User: The target is a metal-binding protein from Cyanophyceae, and the binder is a nanobody, numbered sequentially along its chain.

Target sequence: MSKHILFVCKSCNSVHSDGIDYEKAEGTVLLNQLLNLYQNWSHQDELDIHPIGCLWTCSRPCSVAFSGTNKATYLFTKVPAAAAAALLQFSQLYLASKDGNIPWKQFPEVLQSAEVAKIPSV

Starting nanobody: EVQLVESGGGLVQPGGSLTLSCAASGSTPSISRMAWYRQAPGKKRELVAGIFDDGFTYYADSVKGRFTISRDNAKNSVYLQMNSLRAEDTAVYYCAVRLRFSFRLRHWGQGTLVTVSS

Computed backbone of the complex, before any changes:
Amino acid sequence: MSKHILFVCKSCNSVHSDGIDYEKAEGTVLLNQLLNLYQNWSHQDELDIHPIGCLWTCSRPCSVAFSGTNKATYLFTKVPAAAAAALLQFSQLYLASKDGNIPWKQFPEVLQSAEVAKIPSV
Amino acid sequence: EVQLVESGGGLVQPGGSLTLSCAASGSTPSISRMAWYRQAPGKKRELVAGIFDDGFTYYADSVKGRFTISRDNAKNSVYLQMNSLRAEDTAVYYCAVRLRFSFRLRHWGQGTLVTVSS
């Protein structure tokens, strides 16, 4: 059985000089919206979503990472907090890929505008 | 195999409180999230609340501010504190767990009935 996970940095915040409020952090907003859509998503038993405290990309919120067995890993940064649906669309493409190679033209539009790093599978 | 035992259901008046408990046994160190779902007659099962192994919690909008989820990792148990109960909260409540990186991500309890009526 292959394993797929979408990591979401819950603590990322693009602008907040008054101290850190995790409930208002852009990463937490994105994660909550994602979990809401995920509950009725037809592939929820094929890909897990998990919060993470830091992906070391806090200067470029929001940050998420896709990882799967024998597939390339994608790290997206500058993902808008409103991009939950786009992340599930990409999740479906990622699940369907044999090795995680997804043509950029197939990315949801909001993820075409984000920053991405692709790390090859070992 | 993980096994789930729910408890705490019963009859309660509107405005009252109940605490639901669920204890997991088996492959418990790998539980990435624990959650409560509910199913009222004629409706599909819906999420109530969930909690990840790092303590991040999330709630259905209909219960925010009234229900609180918590977990005790040492006991592999999840709890749902239900306050300000309303008639529409009447349902069978199910405990569910997700194992980290598992093909069979969700394991379900047998359910416990909560009835909110005068």

Model: All structures and outcomes here are computed predictions, with no binding measurements behind them.

User: The first trial is R100L with S102G. The binder's Arg100 has no steady target contact, and Ser102 only grazes the target's Lys3. What happens?

Model: The pair is predicted to be harmless but no improvement, so the starting design remains the current lead. Leu100 makes a backbone hydrogen bond to target Lys3, while Gly102 has no lasting contact. Neither original side chain seems essential.

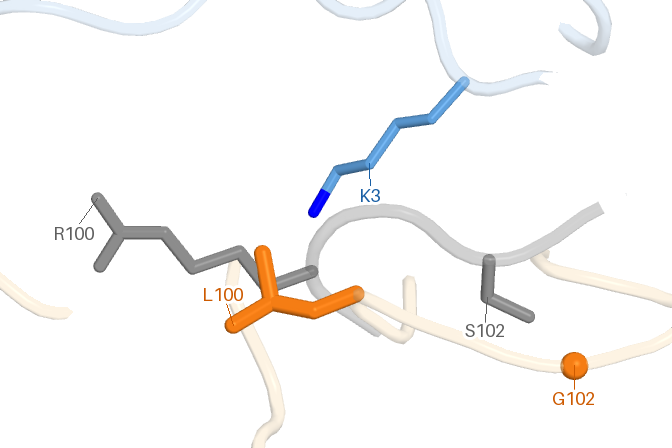
R100L and S102G near target Lys3, with old side chains in gray, new ones in orange and target residues in blue. Only one of the repeated predictions is pictured each time, with dashes for its possible hydrogen bonds; some don't hold up in repeat predictions, and the text doesn't count them.

User: What about R100L with R104P and L105G? None of the three original residues touches the target consistently.

Model: The modelled interaction gets stronger, and this becomes the current lead. Gly105 forms a backbone-to-backbone hydrogen bond with target Asp45, Pro104 brushes target Ser2 and Asp45, and Leu100 has no steady partner. The binder's Leu99 and Arg106 also gain backbone hydrogen bonds, to target Lys3 and Asp45 respectively. A rigid proline beside a flexible glycine may help this binding loop, CDR3, lay its backbone against the target.

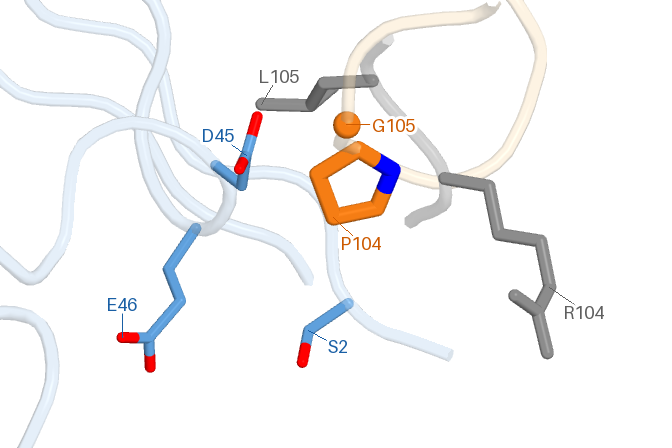
R104P and L105G near target Ser2, Asp45 and Glu46, with the old binder overlaid on the new pose.

User: How do F52R and S102V fare? Phe52, in the binder's CDR2 loop, rests against target Leu35, His50 and Pro51, while Ser102 grazes target Lys3.

Model: They score far below the current lead and are dropped. The variant has no reliable placement, so its contacts are unknown. A charged arginine probably suits that largely nonpolar patch poorly, though Val102 may contribute.

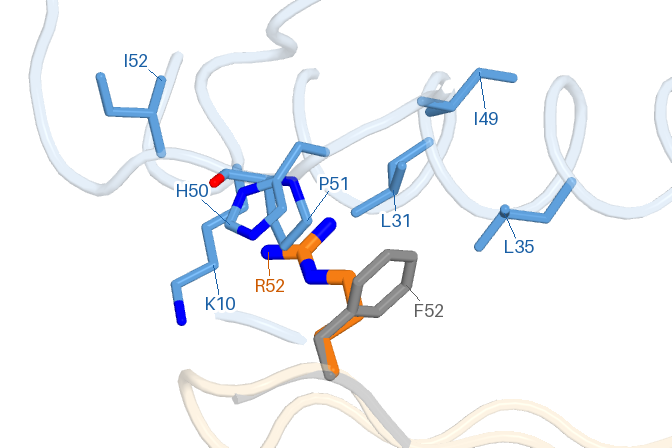
F52R overlaid on the earlier design's pose, near target Leu35, His50 and Pro51.

User: And F103Y with R106K? The binder's Phe103 brushes target Met1. Arg106 lies against target Gln44 and hydrogen-bonds to it, and holds target Asp45 through a salt bridge and a backbone hydrogen bond.

Model: This is expected to be a weaker binder and is not kept. Tyr103 rests on target Met1 and hydrogen-bonds to its backbone. Lys106 retains only the salt bridge, and the binder's Gly105 loses its bond to Asp45. The thinner network may matter, but the tyrosine could equally be responsible.

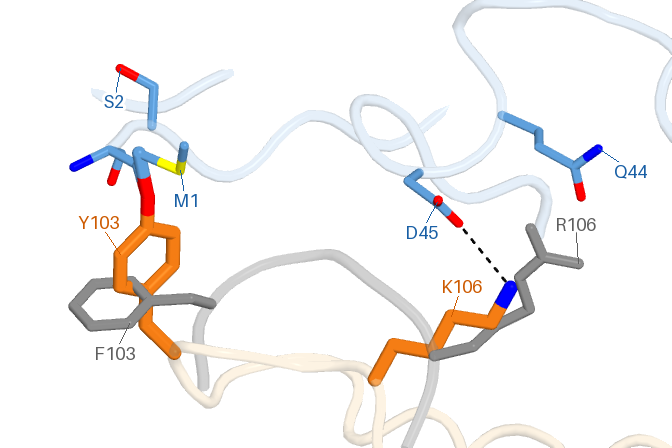
R106K and F103Y with target Met1, Ser2, Gln44 and Asp45.

User: What do F56I and S102D do? Phe56 in CDR2 covers Thr28 and Leu31 on a target helix, and Ser102 lightly touches target Lys3.

Model: They are predicted to be very harmful, and the current lead stands. No dependable bound arrangement emerges. Branched isoleucine may fit the helix less well than a flat ring, but its effect cannot be separated from that of the new charge at 102.

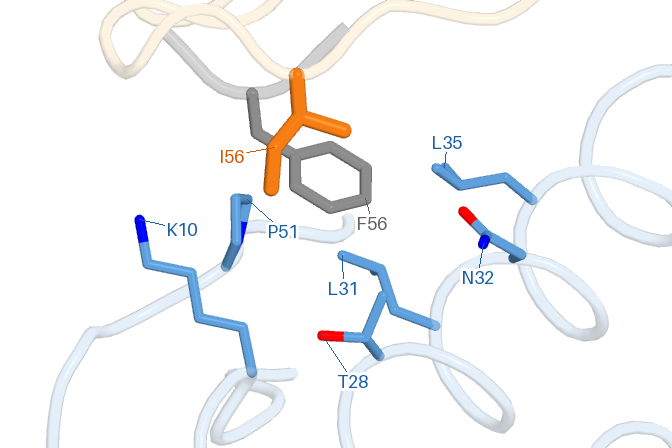
F56I beside target Thr28, Leu31, Asn32 and Leu35.

User: What about F56H with P104R? The binder's Phe56 sits on target Thr28 and Leu31, and Pro104 skims target Ser2 and Asp45.

Model: The variant scores level with the current lead, which stays. His56 keeps the contact with target Leu31 and hydrogen-bonds to Asn32, suggesting that a polar ring can serve here. Arg104 finds no steady partner. The binder's Gly105 loses its bond to target Asp45, while Arg98 gains one to that residue's backbone but nears the positive target Lys3. These changes may offset each other.

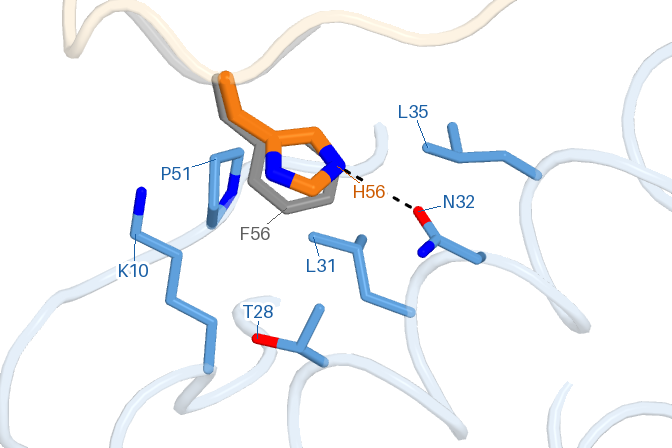
F56H with target Thr28, Leu31 and Asn32.

User: This trial combines F56N, L100E and P104N. The binder's Phe56 and Pro104 have those same contacts, and Leu100 has no steady one. What is the result?

Model: The modelled interaction gets much weaker, so all three are discarded. The nanobody cannot be placed with confidence. Losing the ring at 56 is again a plausible cause, although the CDR3 mutations could also disturb their loop.

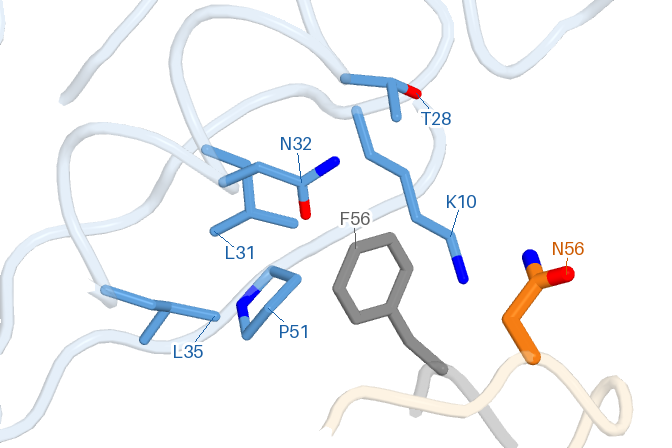
F56N near target Thr28, Leu31 and Leu35.

User: And F52M, L99I and R106P? The binder's Phe52 covers target Leu35, His50 and Pro51, Leu99 bonds through its backbone to target Lys3, and Arg106 engages target Gln44 and Asp45.

Model: This is expected to be a much weaker binder and is set aside. Its position on the target is too uncertain to read contacts from. Methionine lacks the broad aromatic face, and proline has neither arginine's charge nor a backbone NH, so either could contribute.

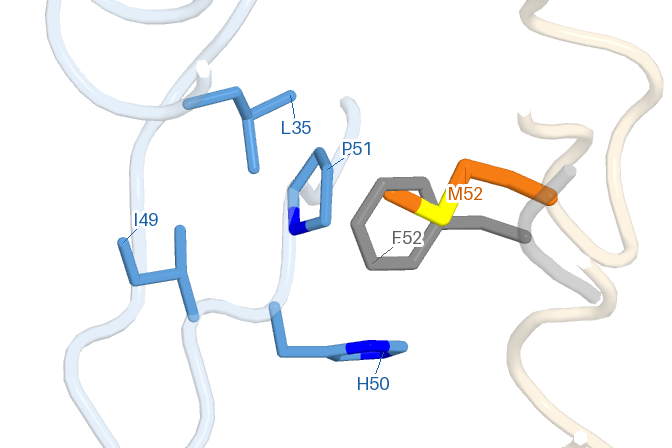
F52M with target Leu35, Ile49, His50 and Pro51.

User: How about F101Y and F103E in CDR3? In the current lead, Phe101 has no lasting contact and Phe103 just reaches target Met1.

Model: The pair is predicted to be helpful and joins the current lead. Tyr101 and Glu103 each only graze target Lys3, so the contacts do not explain the gain. More polar side chains may suit these lightly engaged positions, particularly an acid near a lysine.

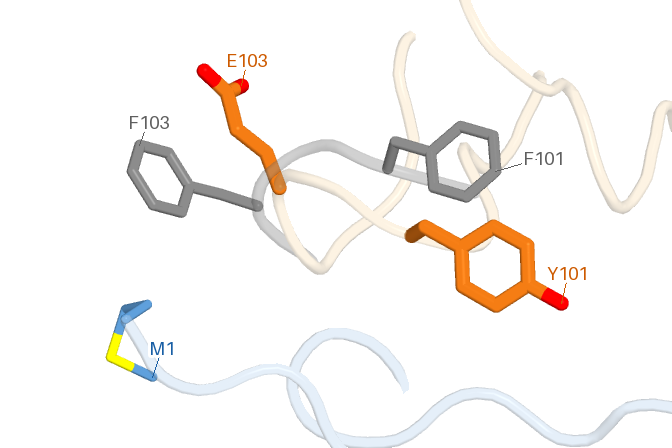
F103E and F101Y with target Met1.

User: What happens with R33H, D54M and R106Y? Arg33 in CDR1 brushes target Gln39, Asp54 in CDR2 forms a salt bridge with target Lys10, and Arg106 holds target Gln44 and Asp45.

Model: The variant scores far below the current lead and is dropped. His33 has no steady contact, Met54 lies against target Lys10 and Pro51, and Tyr106 hardly reaches target Asp45. The binder's Phe52 also loses contact with target His50. Giving up salt bridges in two loops together is a likely cause.

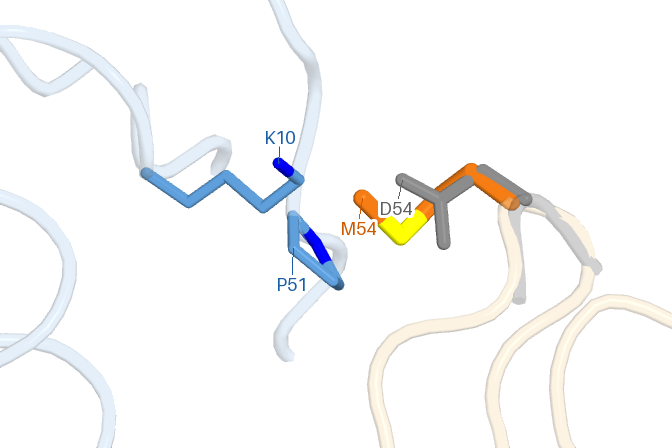
D54M beside target Lys10 and Pro51.

User: And L99I with S102G? The binder's Leu99 makes a backbone hydrogen bond to target Lys3, which Ser102 touches lightly.

Model: This is expected to be a stronger binder and becomes the current lead. Ile99 and Gly102 preserve those contacts. The binder's Leu100 now settles against target Ile5, although Arg98 loses its salt bridge to target Asp45. The pair may reshape CDR3 so that the leucine meets the target's strand.

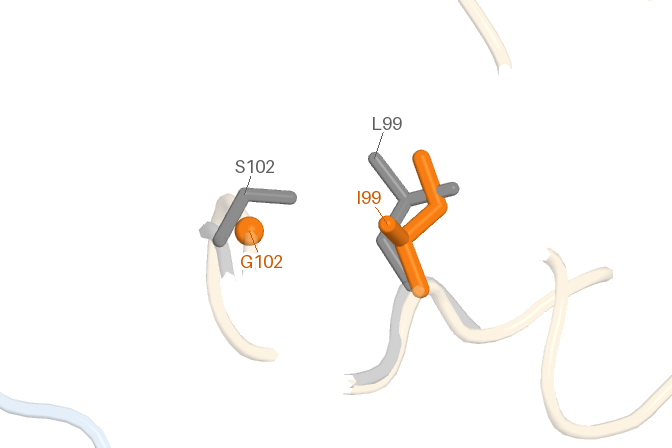
L99I and S102G, with no target residue close enough to be drawn.

User: What about I99V and G105Y? The binder's Ile99 and Gly105 make backbone hydrogen bonds to target Lys3 and Asp45 respectively.

Model: The modelled interaction gets much weaker, and neither is kept. Both bonds disappear: Val99 only skims target Lys3, and Tyr105 brushes target Met1, Ser2, Lys3 and Asp45. The binder's Leu100 loses its hold on target Lys3, Ile5 and His50. New salt bridges, from binder Arg33 to target Asp48 and binder Arg98 to target Asp45, do not compensate. A bulky ring replacing glycine probably displaces the loop.

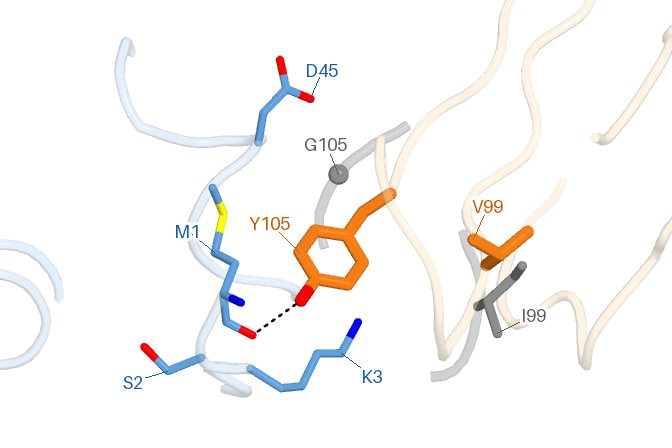
G105Y and I99V with target Met1, Ser2, Lys3 and Asp45.

User: How do P104R and R106D fare? The binder's Pro104 now rests on target Met1, and Arg106 still engages target Gln44 and Asp45.

Model: Together they are predicted to be harmless, without a gain, so the current lead stays. Arg104 lies against target Glu46, and Asp106 sits near the like-charged target Asp45. The binder's Arg98 stops packing against target Tyr38 but regains its salt bridge to Asp45, which may compensate. Despite its many contacts, Arg106 appears replaceable in this setting.

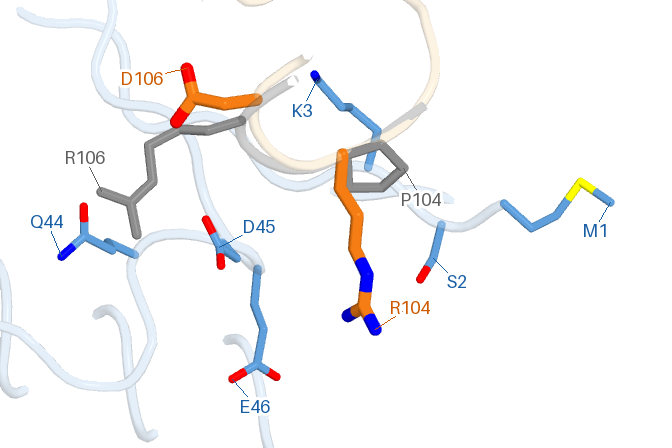
P104R and R106D near target Met1, Gln44, Asp45 and Glu46.

User: And L100R with G105P? The binder's Leu100 touches target Ile5 and His50 and bonds through its backbone to Lys3. Gly105 bonds to the backbone of target Asp45.

Model: The pair scores below the current lead and is not adopted. Arg100 hydrogen-bonds to target His50, and Pro105 leans on target Asp45, but the backbone hydrogen bonds from binder positions 99, 100, 105 and 106 are gone. Proline's constrained backbone may prevent the loop from lying as before, and arginine may suit Ile5 less well.

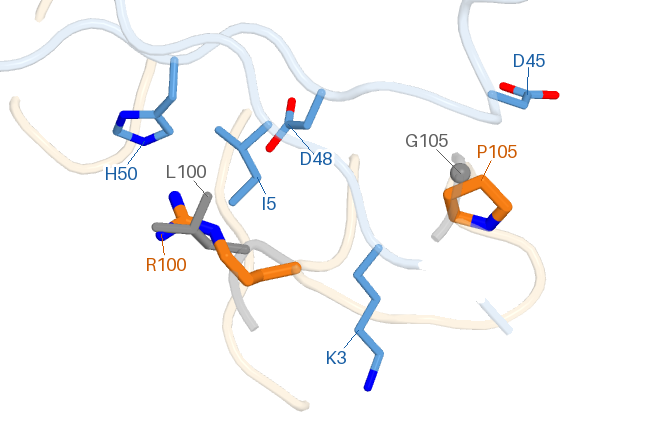
L100R and G105P with target Lys3, Ile5, Asp45 and His50.

User: What do P104D, G105A and R106D do together? The binder's Pro104 contacts target Met1, Gly105 bonds to target Asp45, and Arg106 holds target Gln44 and Asp45.

Model: They are predicted to be very harmful and are discarded. Asp104 forms a salt bridge with target Lys3 and touches target Glu46 and Leu47. Ala105 meets target Asp45 without the backbone bond, and Asp106 brings a like charge close to it. Since Asp106 is tolerated alongside Arg104, the likelier causes are the loss of glycine or the extra acid near an acidic surface.

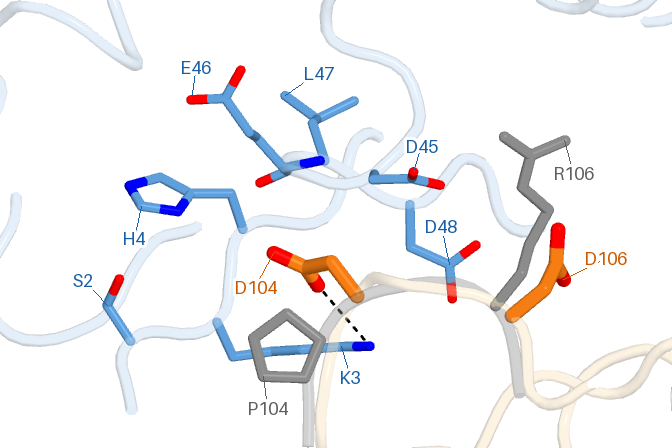
P104D and R106D near target Lys3, Asp45, Glu46 and Leu47.

User: How about M34E and E103Y? Met34 in CDR1 has no steady target contact, and Glu103 grazes target Lys3.

Model: The modelled interaction gets weaker, so the current lead stands. Glu34 also lacks a target partner, Tyr103 rests on target Met1, and the binder's Tyr101 gains contact with target Ile5. These contacts do not explain the loss. Position 34 usually faces a nanobody's core, where a charge could be disruptive, and losing Glu103 may also matter.

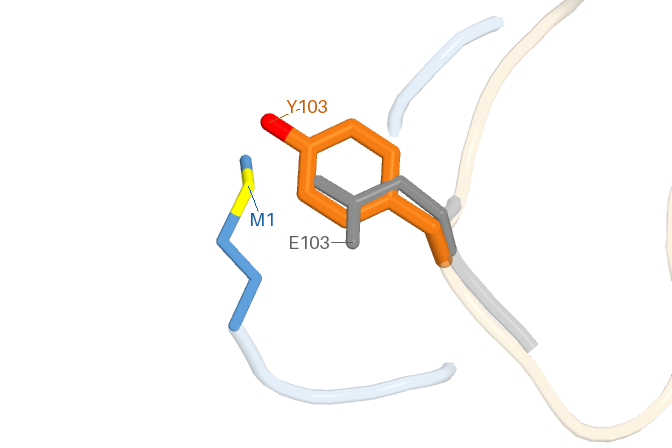
E103Y beside target Met1.

User: And D53Q with F56Y in CDR2? Asp53 hydrogen-bonds to target His50, and Phe56 covers target Thr28 and Leu31.

Model: This is expected to be a weaker binder and is not kept. Tyr56 preserves those contacts, reaches target Lys10 and hydrogen-bonds to target Asn32. Gln53, however, only brushes target His50, which the binder's Phe52 no longer touches. In CDR3, Tyr101 replaces Leu100 against target Ile5, and Arg98 regains its salt bridge to target Asp45. The looser hold on His50 may outweigh the additions.

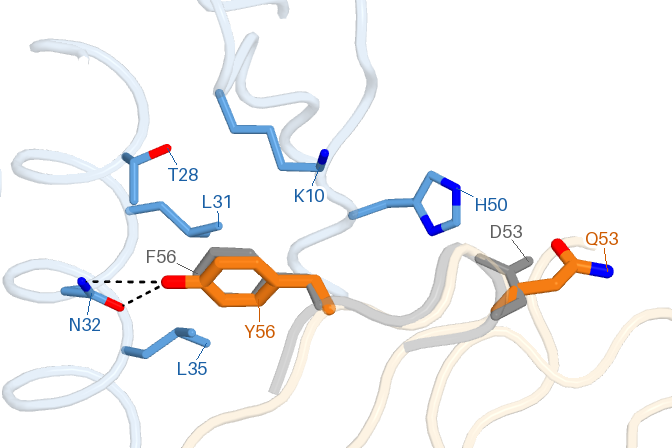
F56Y and D53Q with target Lys10, Thr28, Leu31, Asn32 and His50.

User: Which design is best overall, and what does this target want from a binder?

Model: The best design carries L99I, R100L, F101Y, S102G, F103E, R104P and L105G, all in CDR3. It scores far above the start, and its interface is predicted with confidence.

Final sequence: EVQLVESGGGLVQPGGSLTLSCAASGSTPSISRMAWYRQAPGKKRELVAGIFDDGFTYYADSVKGRFTISRDNAKNSVYLQMNSLRAEDTAVYYCAVRILYGEPGRHWGQGTLVTVSS

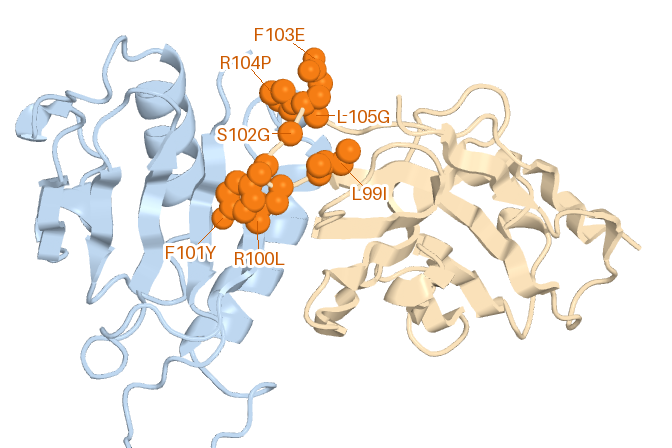
The whole final complex, with the target in pale blue, the binder in pale orange and side chains that differ from the start as orange spheres.

The predictions favor an aromatic CDR2 face, with Phe52 on target Leu35, His50 and Pro51, a ring at 56 on target Leu31, and Tyr58 on target Leu35. Short acids complete it, with Asp53 meeting target His50 and Asp54 meeting target Lys10. The binder's Leu47 rests on target Gln39, and its Arg98 links target Tyr38, Gln44 and Asp48, though no trial varies these two or Tyr58.

In CDR3, they favor a loop whose backbone can bond to target Lys3 and Asp45. That goes with nonpolar Ile99 and Leu100, the latter against target Ile5 and His50, and with glycine at 105. Tyr101, Gly102 and Glu103 accompany gains despite little contact, while Pro104 and Arg106 make contacts but can be replaced together.

The predictions disfavor removing the rings at 52 or 56, replacing the CDR2 acids, or putting anything larger than glycine at 105. Because every trial combines mutations, these preferences for individual positions remain inferences.